# Side-chain substitutions in a nanobody directed at a DUF4288 protein

The target was a DUF4288 domain-containing protein from Bacillaceae.

Target sequence: MENIYSVKLLFEHISSPESMPNKTFEETINIVRAAKIEDVDGLVKEHFKDVTYTNAFGEITTIKLVMILDIFELVDSLEKSLEFVEVYSHHIILDDEVFIEKGY

Starting nanobody, numbered sequentially like the target: QVQLVESGGGVVQAGGSLRLSCAASGSTVSLNDMAWYRQAPGNVRRLVAAISGDGSRTNYEDSVRGRFTISRDNAENTVSLQMNSLKPEDTAIYYCNVGRYIPSRQELIDSWGQGTQVTVSS

In silico complex, binder last:
């Protein structure tokens, strides 16, 4: 019996020869089936190897998986319905004047 | 899959202006980097101008710097190239390009429009 996990991933986009002074990152959320949560890290790292391509600017760009930001076990079976299924949840505690940045 | 449609090409006198537009449709992820390339007869396709997905970065071929301006409208998924002070050597087919790797799908998007002809007469 396999469980269903959502994983929040952080990728870095590294361009050469010229890059912006700022680093470029991309967050994704992916669904992964695994027997147990301890297997998820290995499955993710095996699936997402470094990739190099030429971007729209004509630059050689490497995309690297930097880290797994979070792992969430889905409570519901996706077989019953895909409507309003909770695939990720994270509590954020803020004071009254703090802006919410993009997720983790 | 991304579909790109260029428009705005035509015939213009040297010193004139044209504005090219590229509309992107299909399963497009927002913030895609986009570019204009051009190809004159017998030559390879070369970068003219590029703009990042959030619009914060632009790059221009040296021969068009100061004359051409790339801009984008993310609400309409369009990229434009304002071409001023046109010269006969700007005559070419202009192509819109999206080049992006999508990690979650392990898919390289490298999409090109059909091109729009720009002809600059002396």
């Amino acid at each position: 019996m396999e469980n269903i996990y959502s994983v929040k991933l952080l990728f870095e986009h590294i361009s050469s020869p010229e890059s912006m002074p700022n680093k470029t990152f991309e967050e994704t959320i992916n669904i992964v089936r695994a027997a147990k949560i301890e297997d998820v890290d290995g499955l993710v790292k095996e699936h997402f190897k470094d990739v190099t391509y030429t971007n729209a600017f004509g630059e050689i760009t490497t995309i690297k998986l930097v880290m797994i930001l979070d792992i969430f076990e889905l409570v519901d079976s996706l077989e019953k319905s895909l409507e309003f299924v909770e695939v990720y949840s994270h509590h954020i505690i803020l004071d009254d004047e703090v802006f919410i940045e993009k997720g983790y | 899959q991304v579909q790109l449609v260029e428009s705005g090409g035509g015939v213009v006198q040297a010193g004139g202006s044209l504005r090219l537009s590229c509309a992107a449709s299909g399963s497009t992820v927002s913030l895609n980097d986009m570019a204009w390339y051009r190809q004159a007869p017998g030559n390879v396709r070369r970068l003219v101008a590029a703009i990042s997905g959030d619009g914060s970065r632009t790059n221009y071929e040296d021969s068009v710097r100061g004359r051409f301006t790339i801009s984008r409208d993310n609400a309409e998924n369009t990229v434009s190239l304002q071409m001023n002070s046109l010269k006969p050597e700007d005559t070419a087919i202009y192509y819109c390009n999206v080049g992006r790797y999508i990690p979650s799908r392990q898919e390289l998007i490298d999409s090109w429009g059909q091109g729009t002809q720009v002809t600059v007469s002396s």

All structures and binding effects described here were model predictions, and experiments might show something different.

## CDR3 and the target strand at Tyr53

The first mutant combined G99L, R100Q and L108V in the binder's CDR3, and it was predicted to improve binding. Gly99 had only grazed target Tyr53 and Ala56, whereas Leu99 packed against Tyr53 and Asn55. Gln100 gave up the arginine's salt bridge to target Glu26, and Val108 stayed on Tyr53 as leucine had.

The pose also shifted. Binder Pro103 gained a backbone hydrogen bond to His47, Gln106 reached Phe48, and Ala50 met Ala56, while binder Ala35 and Tyr37 lost Ala56 and Tyr101 left Tyr53. Better nonpolar packing around Tyr53 may have helped, but this mutant could not separate the three substitutions. It became the working design.

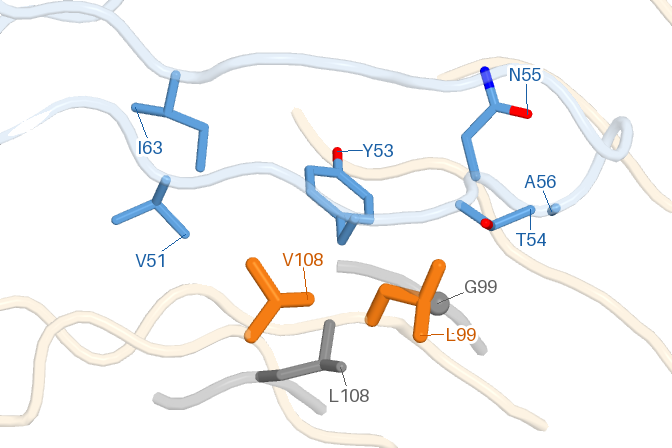
G99L and L108V near target Tyr53, Asn55 and Ala56, with old side chains in gray, new ones in orange and target residues in blue. Only one of the repeated predictions is pictured each time, with dashes for its possible hydrogen bonds; the text follows the consensus of the predictions, so the two can differ.

## The margins of the interface

With I51L in CDR2, predicted affinity was essentially unchanged. Both isomers lay just within reach of target Phe57, so the different branching probably mattered little. Ile51 was retained.

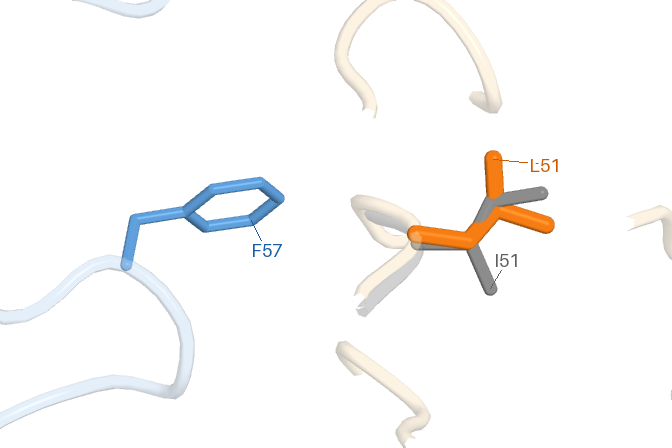
I51L beside target Phe57.

R105L, in CDR3, ranked higher than the working design and was carried forward. Neither arginine nor leucine made a lasting contact with the target, so the contacts did not explain the gain. An indirect effect of removing the charge or altering the loop's shape was possible.

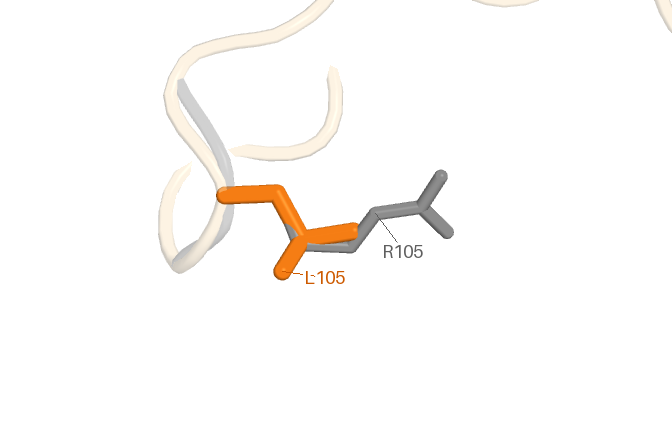
R105L, with no target residue close enough to be drawn.

## CDR1 and target Phe57

The CDR1 substitution D33K came out far behind in the prediction and was discarded. Asp33 had packed on target Phe57, and lysine kept that contact while adding Asn55. The longer contact list gave no reason for the loss, although a positive charge may have been poorly suited to this spot.

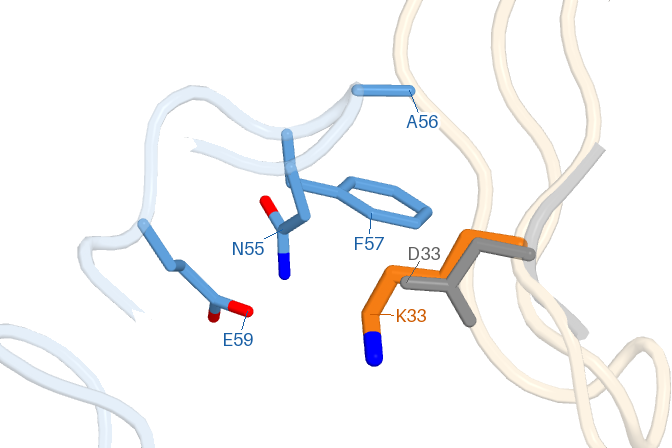
D33K among target Asn55, Ala56, Phe57 and Glu59.

## CDR3 and the surface around Phe11 and His47

Predicted affinity rose with Y101W, which entered the working design. Tyr101 had rested on target Val51 and Ile63. Tryptophan kept Ile63 and exchanged Val51 for Phe11, Glu26 and Phe48, and the backbone of binder Ser104 gained a hydrogen bond to His47. The broad indole ring probably covered this largely nonpolar surface more fully than tyrosine could.

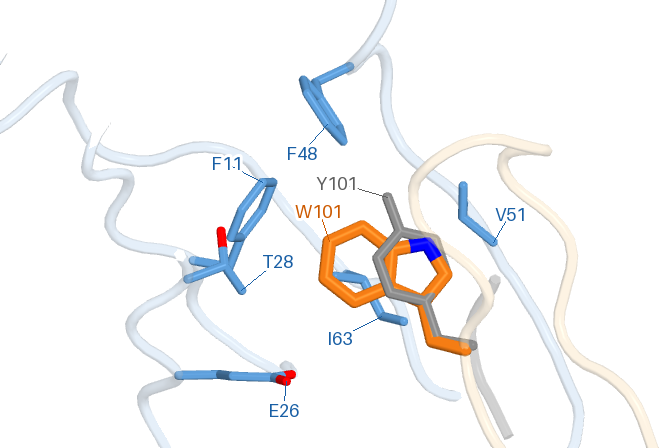
Y101W with target Phe11, Glu26, Phe48, Val51 and Ile63.

Q106I was inferior by the score, so glutamine stayed. Gln106 had formed hydrogen bonds to the backbone of target His47 and Lys49 and packed on His47, Phe48 and Val51. Isoleucine, which has no polar side-chain group, kept only the packing on His47 and Val51, and binder Trp101 moved from Glu26 toward Val51. The missing hydrogen bonds were a likely cause.

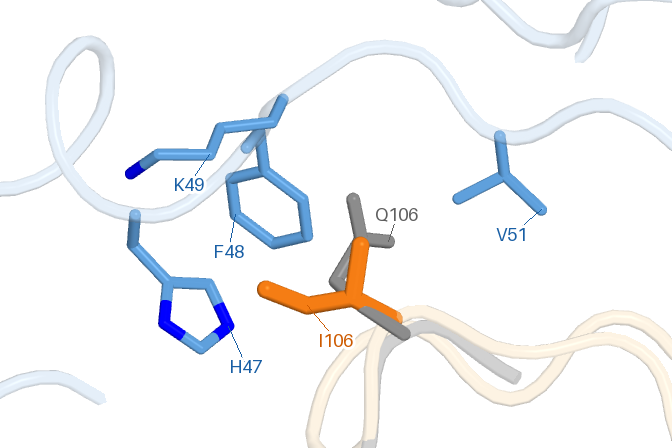
Q106I beside target His47, Phe48, Lys49 and Val51.

A mutant carrying I51F and T58G in CDR2 together with S104D in CDR3 ranked lower and was set aside. Positions 51 and 58 remained marginal to target Phe57. Asp104 merely brushed His47, without the backbone hydrogen bond that serine had made, and binder Gln106 lost its own bond to that residue. Packing of binder Asp33 on Phe57 and Ala50 on Ala56 also disappeared. The weaker hold on His47 may have mattered, but no single substitution could be blamed.

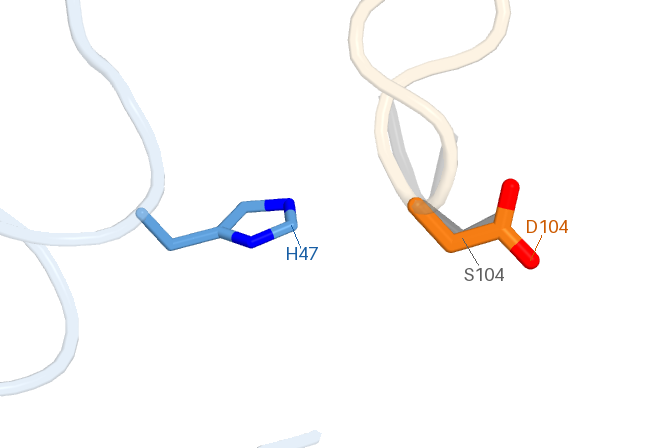
S104D next to target His47.

## Target Tyr53 and the adjoining loop

V108L, which restored the starting residue, was predicted to impair binding severely. Leucine packed on target Tyr53 just as valine did, but its neighbors were disturbed: binder Leu99 lost Asn55, and Trp101 left Phe11 and Glu26 for Val51. The extra carbon apparently kept CDR3 from settling in the same way. Val108 was kept, and the result suggested that L108V had contributed to the first mutant's gain.

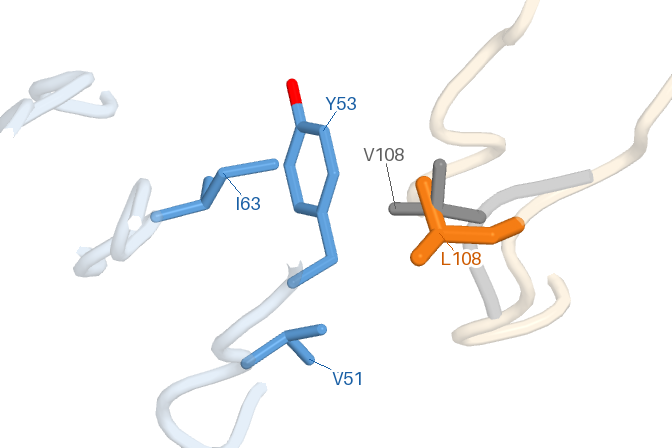
V108L near target Val51, Tyr53 and Ile63.

D33E left the score about level. In place of aspartate's contact with target Phe57, the longer glutamate packed on Asn55 and formed a hydrogen bond to the backbone of Ala56. The exchange appeared to be an even one, with the negative charge preserved, and Asp33 remained.

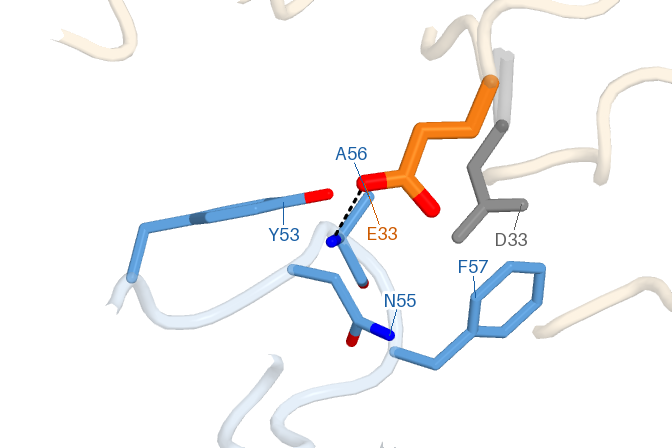
D33E with target Tyr53, Asn55, Ala56 and Phe57.

Predicted affinity fell when R57N was introduced into CDR2. The binder's Arg57 had lain against target Phe57 and formed a salt bridge with target Glu59. Asparagine, shorter and neutral, lost the salt bridge and hardly reached the ring. Both the length and the charge of arginine seemed useful here, and it was retained.

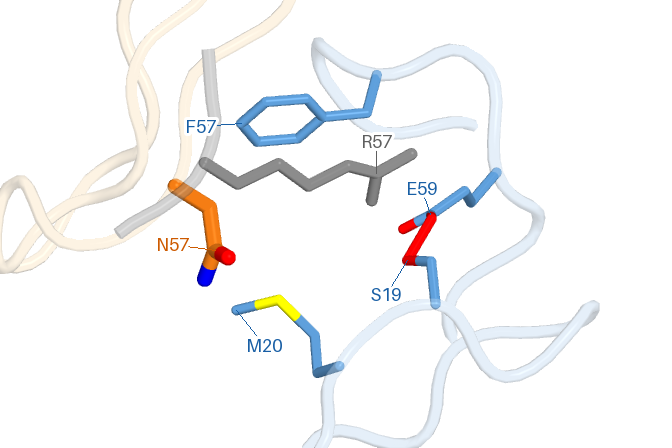
R57N near target Met20, Phe57 and Glu59.

The D33Y mutant ranked alongside the working design and was not adopted. Tyrosine kept the packing on target Phe57 and added both packing and a hydrogen bond at Asn55, without apparent benefit. Since position 33 had accepted a longer acid and a large neutral ring, lysine's charge was a more plausible liability than its size.

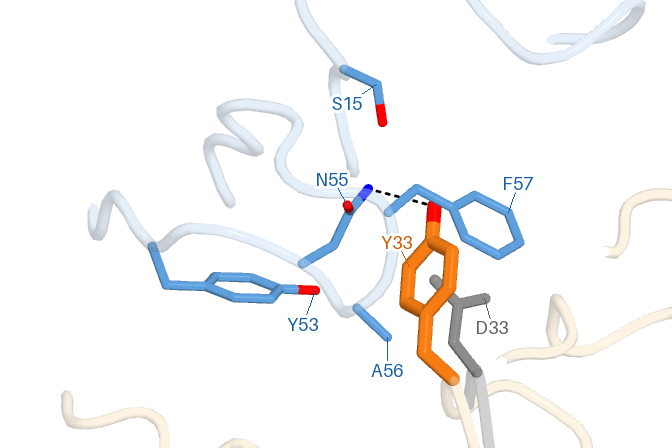
D33Y among target Tyr53, Asn55, Ala56 and Phe57.

S56L, in CDR2, made no appreciable difference to the prediction. Ser56 had been at the limit of contact with target Met20, and leucine found no stable partner. A larger nonpolar group evidently had little to cover at this edge, so serine stayed.

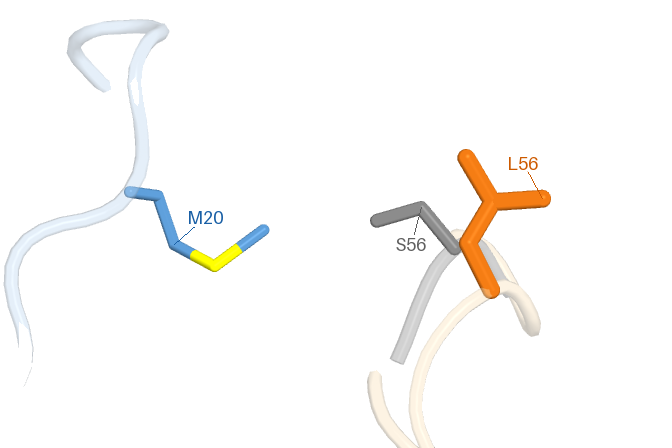
S56L near target Met20.

## The CDR3 face from Tyr53 to His47

V108Y was far inferior by the score and was rejected. Valine had packed on target Tyr53, but with tyrosine the complex could not be modelled with confidence, so no new contacts could be assigned. Together with the leucine result, this suggested little room for anything larger than valine.

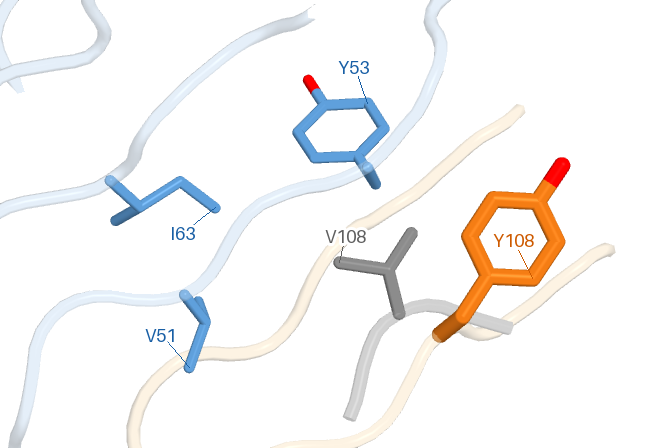
V108Y in an uncertain pose near target Val51, Tyr53 and Ile63.

Combining L99N, W101F and I102V lowered predicted affinity sharply, and none of them was kept. Asn99 still met target Tyr53 but lost Asn55. Phe101 retained Phe11, Phe48 and Ile63 while trading Glu26 for Val51, and position 102 had no persistent contact with either side chain. Binder Ser104 and Gln106 both lost their hydrogen bonds to His47. Smaller or more polar side chains may have loosened the whole loop, although their separate effects were unknown.

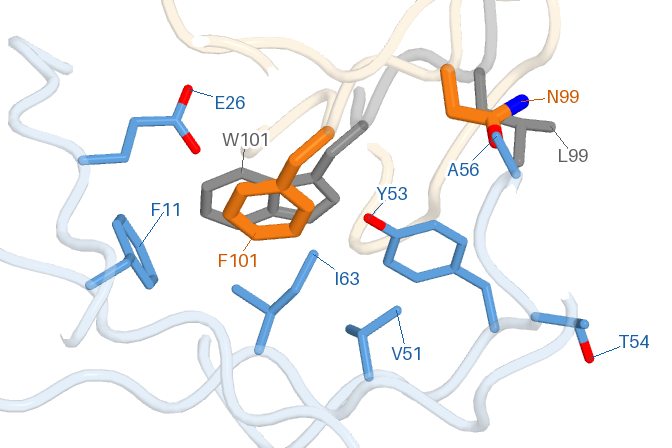
W101F and L99N with target Phe11, Glu26, Val51, Tyr53 and Ile63.

Q106W ranked far lower than the working design and was dropped. Tryptophan kept glutamine's packing and the hydrogen bond to the target's Lys49 backbone, lost the bond to His47, and extended onto Phe11 and Ile63. Meanwhile binder Trp101 gave up Phe11, Glu26 and Phe48 and moved onto Val51 and Tyr53. The two indoles seemed to compete for one surface, so the new contacts came at the expense of established ones.

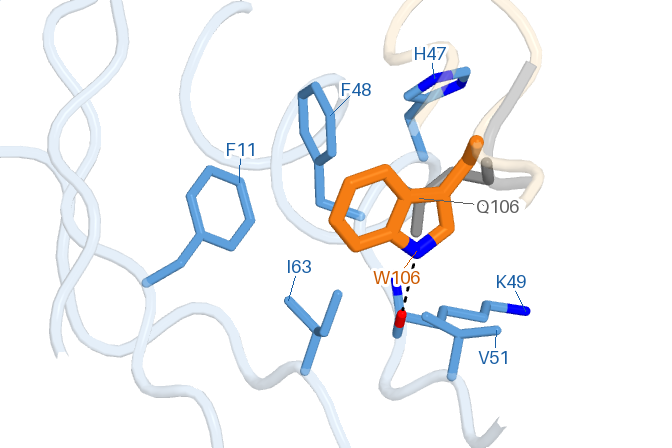
Q106W among target Phe11, His47, Phe48, Lys49, Val51 and Ile63.

The mutant with W101Y, S104T and V108L also came out far behind in the prediction and was not pursued. Tyr101 reached only target Val51 and Ile63. Thr104 lacked the backbone hydrogen bond to His47 and only skimmed Asn30 and Phe48, while Leu108 remained on Tyr53. Binder Leu99 lost Asn55, Pro103 its bond to His47, and Gln106 its contact with Val51. Tyrosine at 101 and leucine at 108 had each been inferior in single comparisons, so the loss said little about threonine.

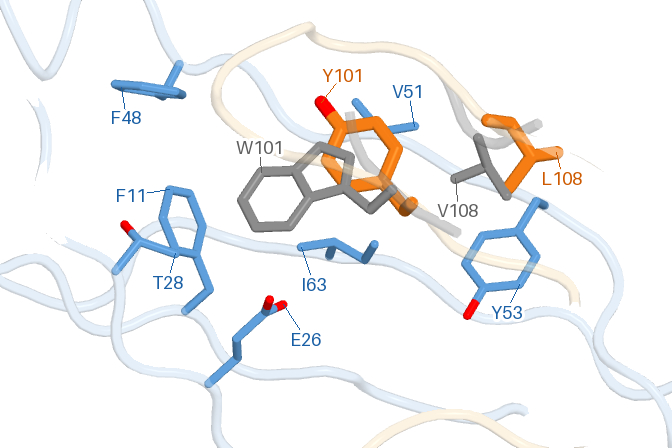
W101Y and V108L near target Phe11, Glu26, Phe48, Val51, Tyr53 and Ile63.

## CDR2 and target Ala56

For A50L, predicted binding neither improved nor declined noticeably. Leucine packed on target Ala56 and Phe57, as alanine had. Elsewhere, binder Leu31 gained a contact with Glu26 and binder Asn59 lost Phe57. The site seemed to accommodate the added bulk without profiting from it, and Ala50 was kept.

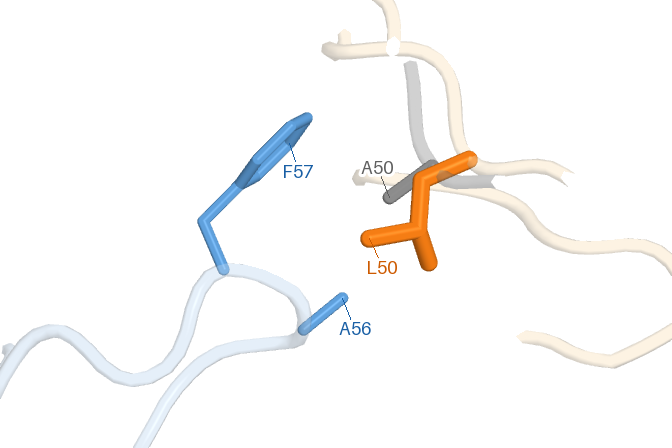
A50L against target Ala56 and Phe57.

## The target backbone at His47 and Lys49

Q106G was predicted to impair binding and was discarded. Without a side chain, position 106 lost both hydrogen bonds to the target backbone and stayed only loosely near His47 and Val51. Glycine may also have made the loop more flexible. As with isoleucine, the result pointed to a need for a polar group.

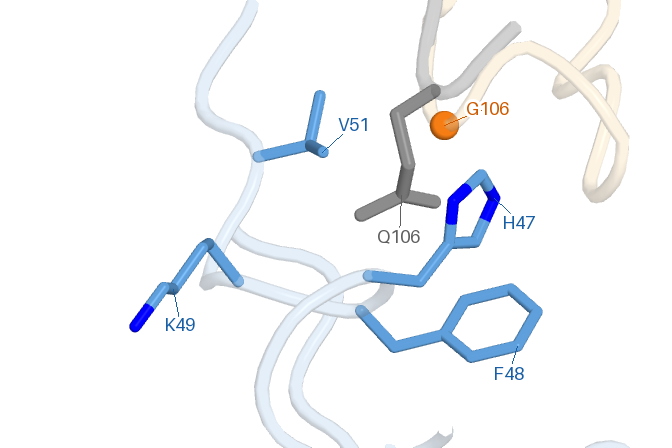
Q106G near target His47, Phe48, Lys49 and Val51.

Q106N came out ahead in the prediction and joined the working design. Asparagine preserved the hydrogen bonds to the backbone of target His47 and Lys49 and the packing on His47 and Phe48, giving up only Val51. One methylene shorter than glutamine, it may have presented the same amide with less strain or less flexibility. This fitted the other variants at 106, all of which had lacked an amide and lost at least the bond to His47.

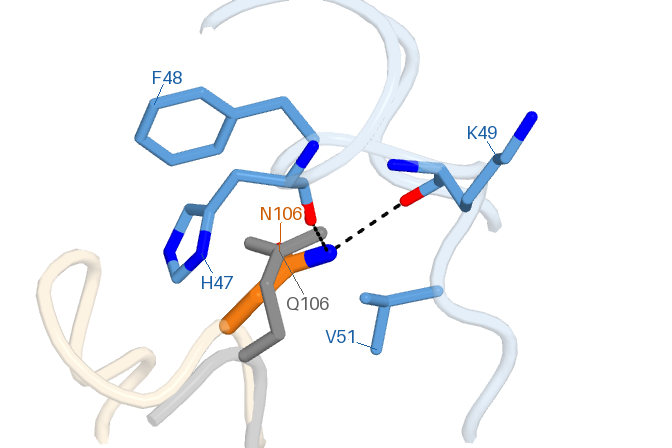
Q106N beside target His47, Phe48, Lys49 and Val51.

## The resulting interface

The best design overall carried G99L, R100Q, Y101W, R105L, Q106N and L108V, all in CDR3. It ranked far higher than the starting nanobody, and its interface was predicted with confidence.

Final sequence: QVQLVESGGGVVQAGGSLRLSCAASGSTVSLNDMAWYRQAPGNVRRLVAAISGDGSRTNYEDSVRGRFTISRDNAENTVSLQMNSLKPEDTAIYYCNVLQWIPSLNEVIDSWGQGTQVTVSS

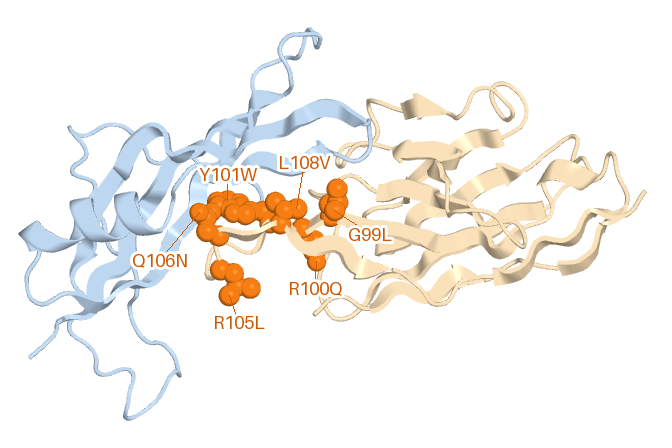
The whole final complex, with the target in pale blue, the binder in pale orange and the side chains that differ from the start as orange spheres.

The predictions favored a closely fitted CDR3, with tryptophan at binder position 101 covering target Phe11, Glu26, Phe48 and Ile63. Target Tyr53 was best served by a compact valine at 108, accompanied by Leu99, whose own contribution was never isolated. At the target's His47 and Lys49 backbone, the preferred partner was a short amide, Asn106, with the backbones of Pro103 and Ser104 also bonding to His47. Leucine was favored over arginine at 105 for reasons the contacts did not reveal.

On the other side of the interface, binder Asp33, Ala50, Ser52, Arg57 and Asn59 gathered around target Phe57, and the predictions favored keeping the long, positive Arg57 paired with target Glu59. The substitutions tested singly at 50, 51 and 56 made little difference, as did glutamate or tyrosine at 33. The predictions argued against lysine at 33, a short neutral residue at 57, larger side chains at 108, and loss of the amide at 106, especially to a bulky ring that displaced Trp101.